Interviewer: The target is choline binding protein A from Streptococcus pneumoniae, possibly just one domain of it: GHMLDSERDKARKEVEEYVKKIVGESYAKSTKKRHTITVALVNELNNIKNEYLNKIVESTSESQLQILMMESRSKVDEAVSKFEK

The starting design is a 94-residue minibinder: SDEDLEDFMEALVKQGVKDVDLLEVLAKEIVKKAMKEAGGKVKSEKEIIDLLIKKMHKMRKRFLKKFKDDPKLVKQGREKYNYIIKLLKQLRDQ

Predicted structure:
Amino acid sequence: GHMLDSERDKARKEVEEYVKKIVGESYAKSTKKRHTITVALVNELNNIKNEYLNKIVESTSESQLQILMMESRSKVDEAVSKFEK
Amino acid sequence: SDEDLEDFMEALVKQGVKDVDLLEVLAKEIVKKAMKEAGGKVKSEKEIIDLLIKKMHKMRKRFLKKFKDDPKLVKQGREKYNYIIKLLKQLRDQ
């Protein structure tokens, strides 16, 4: 209902804000030789963001929303680690 | 540096980043980096952004010339550079 819509909105914002933070940090650290890799990471972060925003839209409980927010952050952190190798 | 920014923009165009919120983050970070690089000079944020807009126009011209035989990249380059310039103008005017 209306209460869950508010929780979905909050979860969506948290996912979006974390992705935005990591994109900004990734740009700040990027050097000439790594720009292609940095942009590839930005695209992957965007894909993760969209994946989890879609899942949040379909969620049916507050506990599910908490899991999705935690999973999204973990996926973002994993992507950063993978692209920095 | 100007060459560093141009290399980043080329990668951005080629890989097709579309998300408007992420492009806004990138535009803000580009301004932030330019402000940091100008730290020893007396220039306002608006003046730095105006210089960036001029640089973006020049880099767009070079990109379109470099990839003139690839219509897909010409279209993508024009669209991406124009959008970043739009975001820079919005940041200047806020």

How does it sit?

Designer: Its first two helices and the loop between them lie against a mostly helical surface. On the first helix, binder D4 hydrogen-bonds to target K32 and H35, while F8 rests against target Y27, H35 and V39. The loop covers the stretch from target V39 to K49. On the second helix, binder L22, V25 and L26 gather around target V23, and E29, I30 and K33 meet target Y27. These structures and every verdict on binding are computed, not measured.

Interviewer: What does K33R do to the binder?

Designer: It is computed to be favorable, and becomes the working design. Lysine only lay against target Y27. Arginine keeps that contact and adds hydrogen bonds to the backbone of target Y27, A28 and S30, where a helix gives way to a loop. Its broad, positive tip probably suits the carbonyl oxygens exposed there.

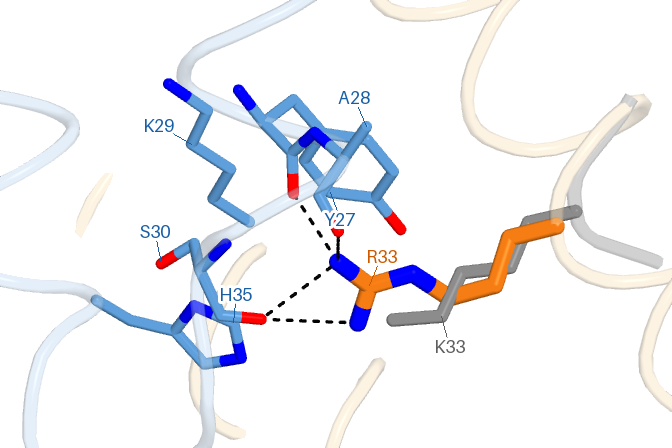
K33R beside target Y27, A28, S30 and H35, with the old side chain gray, the new one orange and target residues blue. Dashes in these pictures mark polar contacts in a single prediction; the text counts only contacts that most of the models share.

Interviewer: And L12V, on the first helix?

Designer: Predicted affinity is about the same, so leucine stays. Either side chain only grazes target V39, leaving little to gain or lose by shortening it.

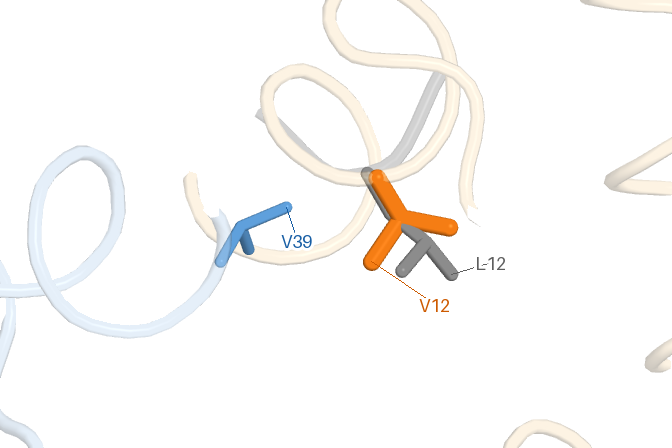
L12V next to target V39.

Interviewer: What about V17W in the loop?

Designer: Computed binding goes down. Valine sat against target V42; tryptophan does too, and also contacts and hydrogen-bonds to target N43. Meanwhile, binder Q15 loses its hydrogen bonds to the backbone of target T36 and A40. The large ring may crowd the loop, though the contacts don't settle the cause.

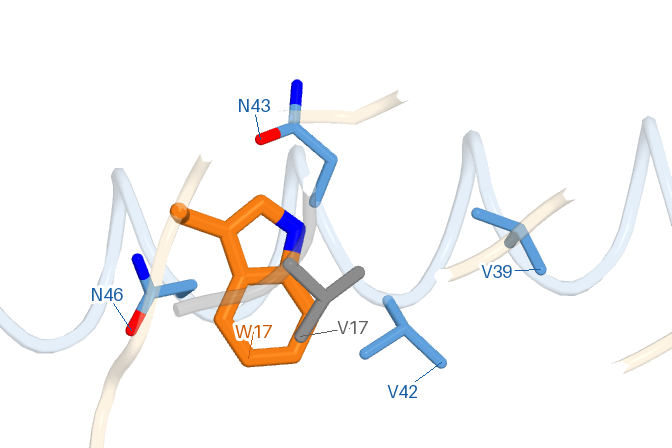
V17W among target V39, V42, N43 and N46.

Interviewer: How does F8I/L22I fare?

Designer: It is expected to be a much weaker binder. Binder F8 lay among target Y27, H35 and V39, and L22 against target K20, V23 and N46. The candidate has no reliable bound arrangement, so new contacts can't be described. Isoleucine branches close to the backbone and may fit poorly, but either edit could be responsible.

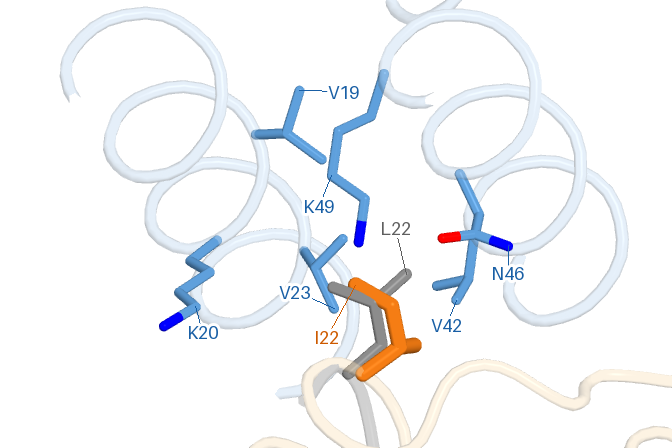
L22I with target V19, K20, V23, V42, N46 and K49.

Interviewer: What happens with G16P?

Designer: The predicted effect is positive, and proline joins R33 in the working design. Glycine had no lasting contact, whereas proline settles against target N43, as does neighboring binder V17. Proline may also stiffen the loop in a useful shape. Binder Q15 loses the same backbone hydrogen bonds as with V17W, so those seem dispensable.

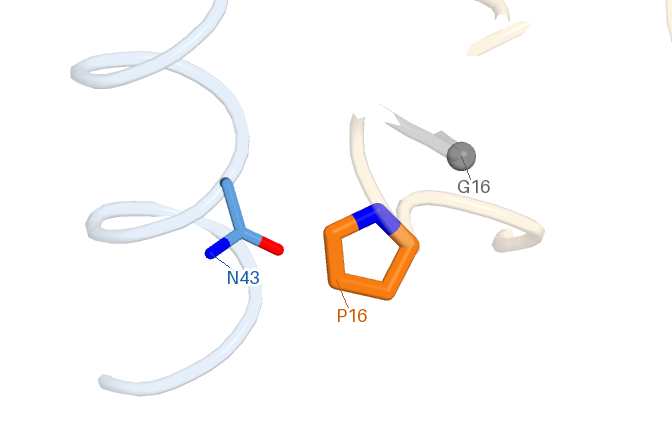
G16P beside target N43.

Interviewer: Take D19F/R33E.

Designer: Predicted affinity is far lower. In the loop, binder position 19 trades a salt bridge with target K49 for contact with target V42 and N46. Glutamate at 33 still touches and hydrogen-bonds to target Y27, but arginine's backbone bonds are gone. A carboxylate cannot donate hydrogen bonds to carbonyls, which may matter, although the edits aren't separated here.

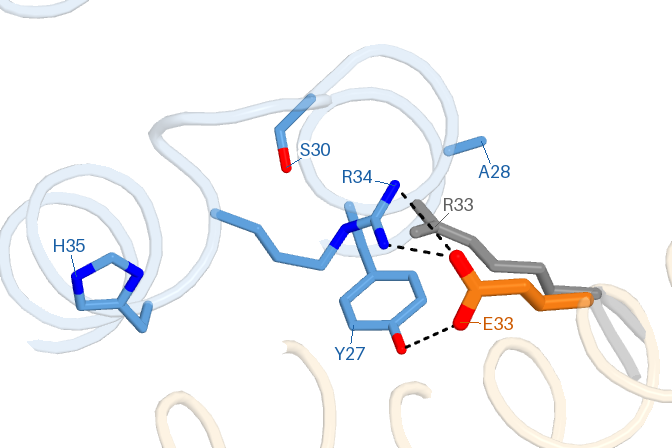
R33E near target Y27, A28, S30, R34 and H35.

Interviewer: And D19T/E29I?

Designer: This pair is computed to be strongly unfavorable. Threonine gives up the salt bridge to target K49 and finds no regular partner. Isoleucine, on the second helix, keeps glutamate's contacts with target G24 and Y27 and adds K20 and V23. That wider coverage evidently doesn't rescue the pair, and neither edit can be singled out.

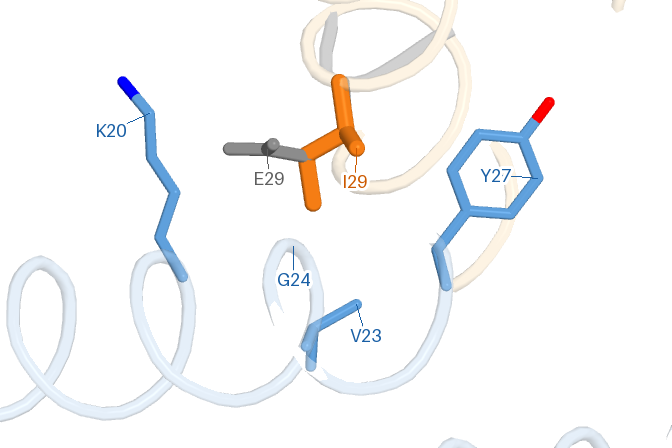
E29I with target K20, V23, G24 and Y27, the old binder overlaid on the new pose.

Interviewer: What comes of G40E/F67Y?

Designer: Computed binding hardly moves, and neither edit is kept. Binder position 40 is in a loop and 67 on the third helix; neither engages the target consistently, before or after.

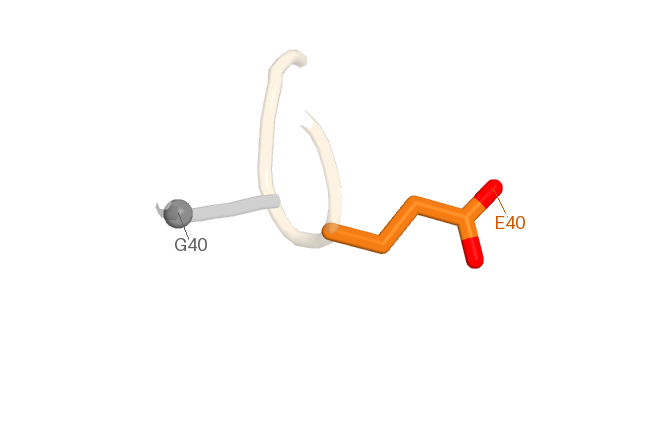
G40E, with the old binder overlaid on the new pose and no target residue near enough to draw.

Interviewer: How about V17H/V25D?

Designer: The predicted effect is sharply negative. Histidine merely brushes target N43, where valine lay against both V42 and N43. Aspartate at 25 keeps contact with target K20 but loses V23. Both edits put polar groups where nonpolar ones covered a target valine, a plausible shared cost.

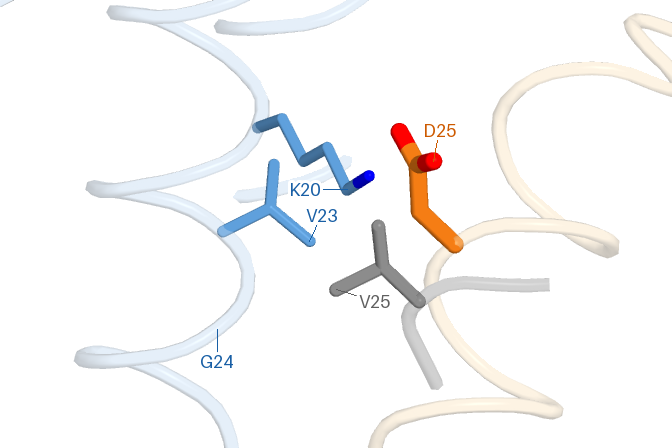
V25D facing target K20, V23 and G24.

Interviewer: What does D19E do?

Designer: Predicted affinity is lower. The charge is unchanged, but the longer glutamate rests on target N46 instead of pairing with K49. Binder D21 takes over that salt bridge, while binder L22 loses contact with target V19 and K20. Aspartate's shorter reach seems to fit better.

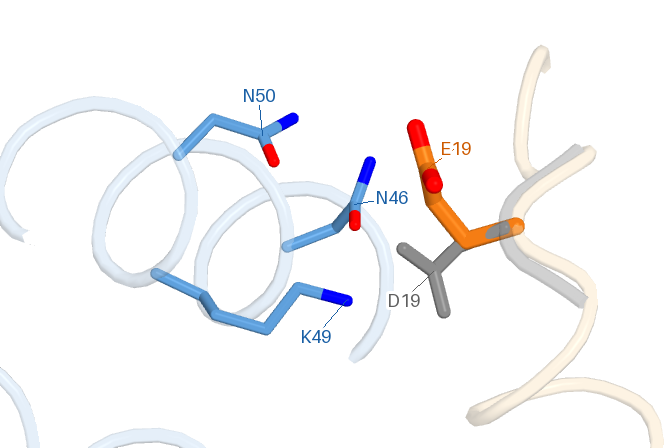
D19E near target N46, K49 and N50.

Interviewer: And F8M/R33Q?

Designer: Computed binding goes down steeply. Methionine retains target Y27 and H35 but misses V39, which the phenylalanine ring reached. Glutamine loses arginine's backbone bonds and its contact with target Y27, only skimming A28. Either loss could contribute.

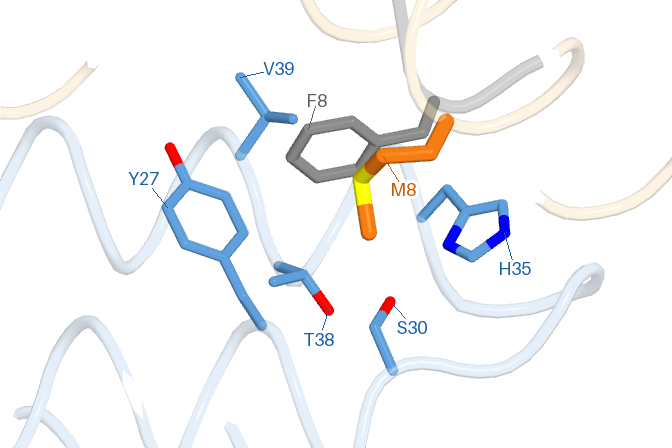
F8M among target Y27, S30, H35, T38 and V39.

Interviewer: What about D7E/M56L?

Designer: This candidate is expected to be a stronger binder, and both edits enter the working design. On the first helix, aspartate touched target K32 and formed a salt bridge with it. Glutamate lacks that bridge but spans target K32 and H35. Position 56, on the third helix, stays off the interface, so any effect there is presumably indirect. The credit can't be divided.

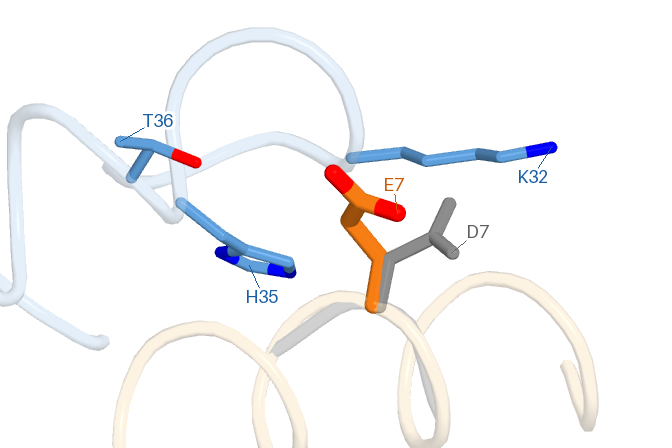
D7E beside target K32, H35 and T36.

Interviewer: What does R33Q do by itself?

Designer: Alone, it is computed to be highly unfavorable. Glutamine holds no stable target contact, so the bonds to the backbone of target Y27 and S30 disappear. It can donate hydrogen bonds, but is shorter and uncharged. This edit could account for the F8M/R33Q result, leaving methionine's own effect unknown.

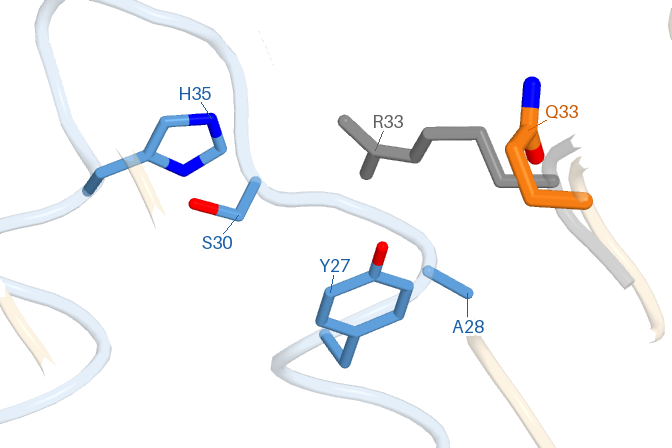
R33Q near target Y27, A28, S30 and H35.

Interviewer: And E3N, near the binder's N-terminus?

Designer: The predicted effect is neutral, and glutamate stays. In the working design it only just reaches target K32. Asparagine sits more fully against that lysine, while binder E7 loses contact with target H35. The charge at position 3 appears to matter little.

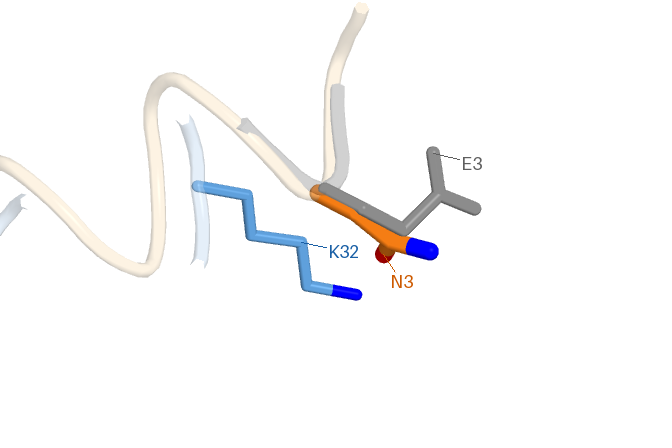
E3N next to target K32.

Interviewer: How does L12N/L22N come out?

Designer: Expect a far weaker binder. Position 12 swaps its light touch on target V39 for a hydrogen bond to target Y27. At 22, leucine lay across target V19, K20, V23 and N46, and asparagine keeps only V23. Losing that nonpolar cover is a likely cost, though it isn't isolated.

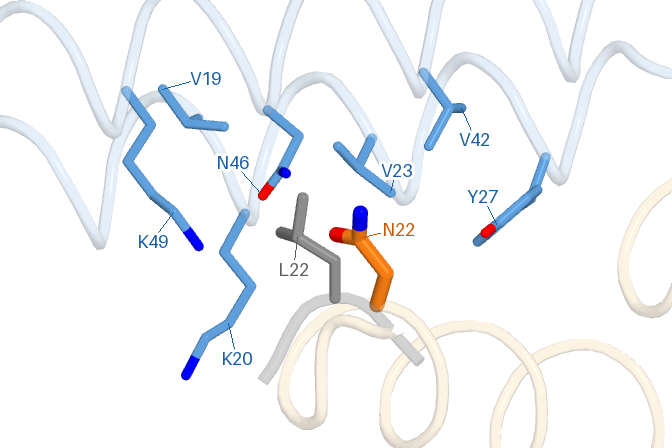
L22N with target V19, K20, V23, Y27, V42, N46 and K49.

Interviewer: What about R33F?

Designer: Predicted affinity is much lower. One might imagine the ring stacking on target Y27, but it scarcely makes contact, and it has no donors to replace arginine's backbone hydrogen bonds. Bulk alone seems insufficient.

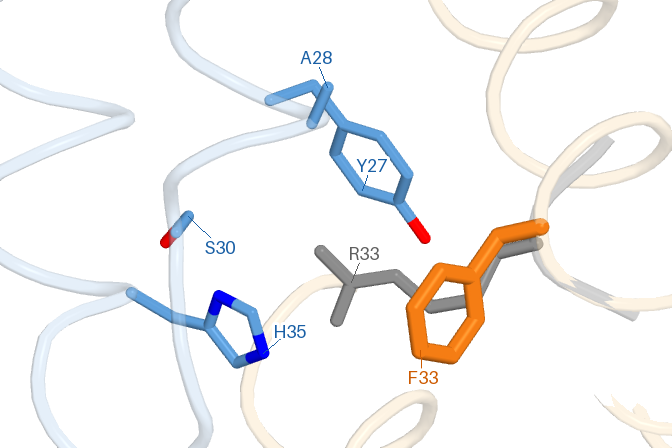
R33F beside target Y27, A28, S30 and H35.

Interviewer: And R33D?

Designer: Again, computed binding goes down a long way. Aspartate hydrogen-bonds to target Y27, as glutamate did, but loses both the packing against it and the backbone bonds. Taken together, the variants suggest this site prefers a long, positively charged donor.

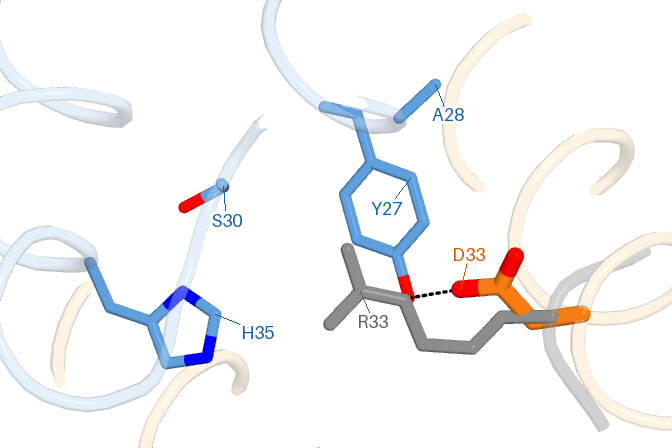
R33D near target Y27, A28, S30 and H35.

Interviewer: What happens with D4Y/A11Y?

Designer: The predicted effect is strongly negative. Tyrosine at 4 spreads over target Y27, T31, K32 and H35 and hydrogen-bonds to S30, but forfeits aspartate's bonds to target H35 and the K32 backbone. Tyrosine at 11 adds target H35 and T36 to alanine's contact with V39. Farther along, binder P16 loses target N43 and binder V17 loses target V42. Together, the rings may push the binder out of register.

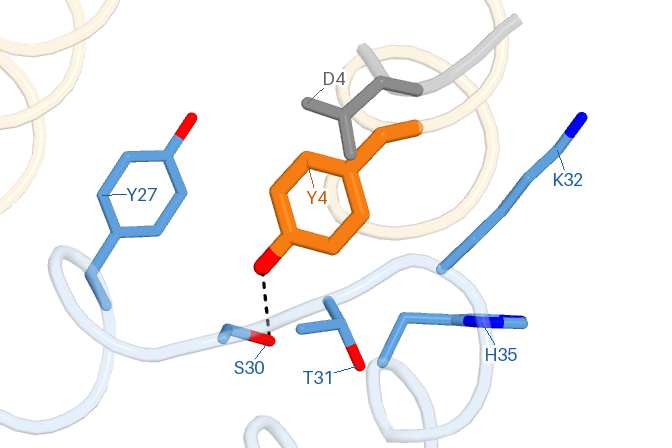
D4Y among target Y27, S30, T31, K32 and H35.

Interviewer: Which design comes out best overall?

Designer: The one carrying D7E/G16P/K33R/M56L. Its interface is modeled with confidence, and its predicted affinity is far higher than the starting design's.

Its sequence is: SDEDLEEFMEALVKQPVKDVDLLEVLAKEIVKRAMKEAGGKVKSEKEIIDLLIKKLHKMRKRFLKKFKDDPKLVKQGREKYNYIIKLLKQLRDQ

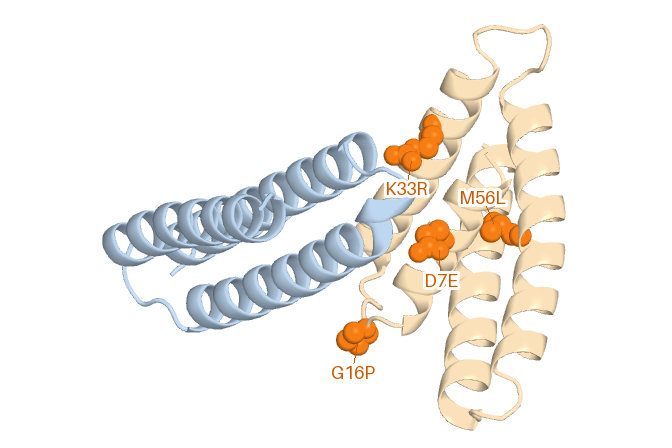
The whole final complex, with the target pale blue, the binder pale orange and side chains that differ from the start as orange spheres.

Interviewer: So what does this target want from a binder?

Designer: The predictions most clearly favor arginine at binder position 33, lying against target Y27 and bonding to the nearby backbone. In the loop, they favor proline at 16 against target N43, valine over tryptophan at 17, and aspartate at 19 paired with target K49.

The nonpolar contact comes from binder F8 and A11 on target V39, and from L22, V25, L26 and I30 along target V23 and Y27. Binder D4 and E7 meet target K32 and H35. Support for these is less direct, since they were changed only in pairs or not at all.

The predictions discourage acidic or uncharged replacements at 33 and a longer acid at 19. More tentatively, they argue against polar groups at 17, 22 and 25, and large rings at 4 and 11. Added contacts are no guarantee of higher computed binding, especially when existing ones are displaced.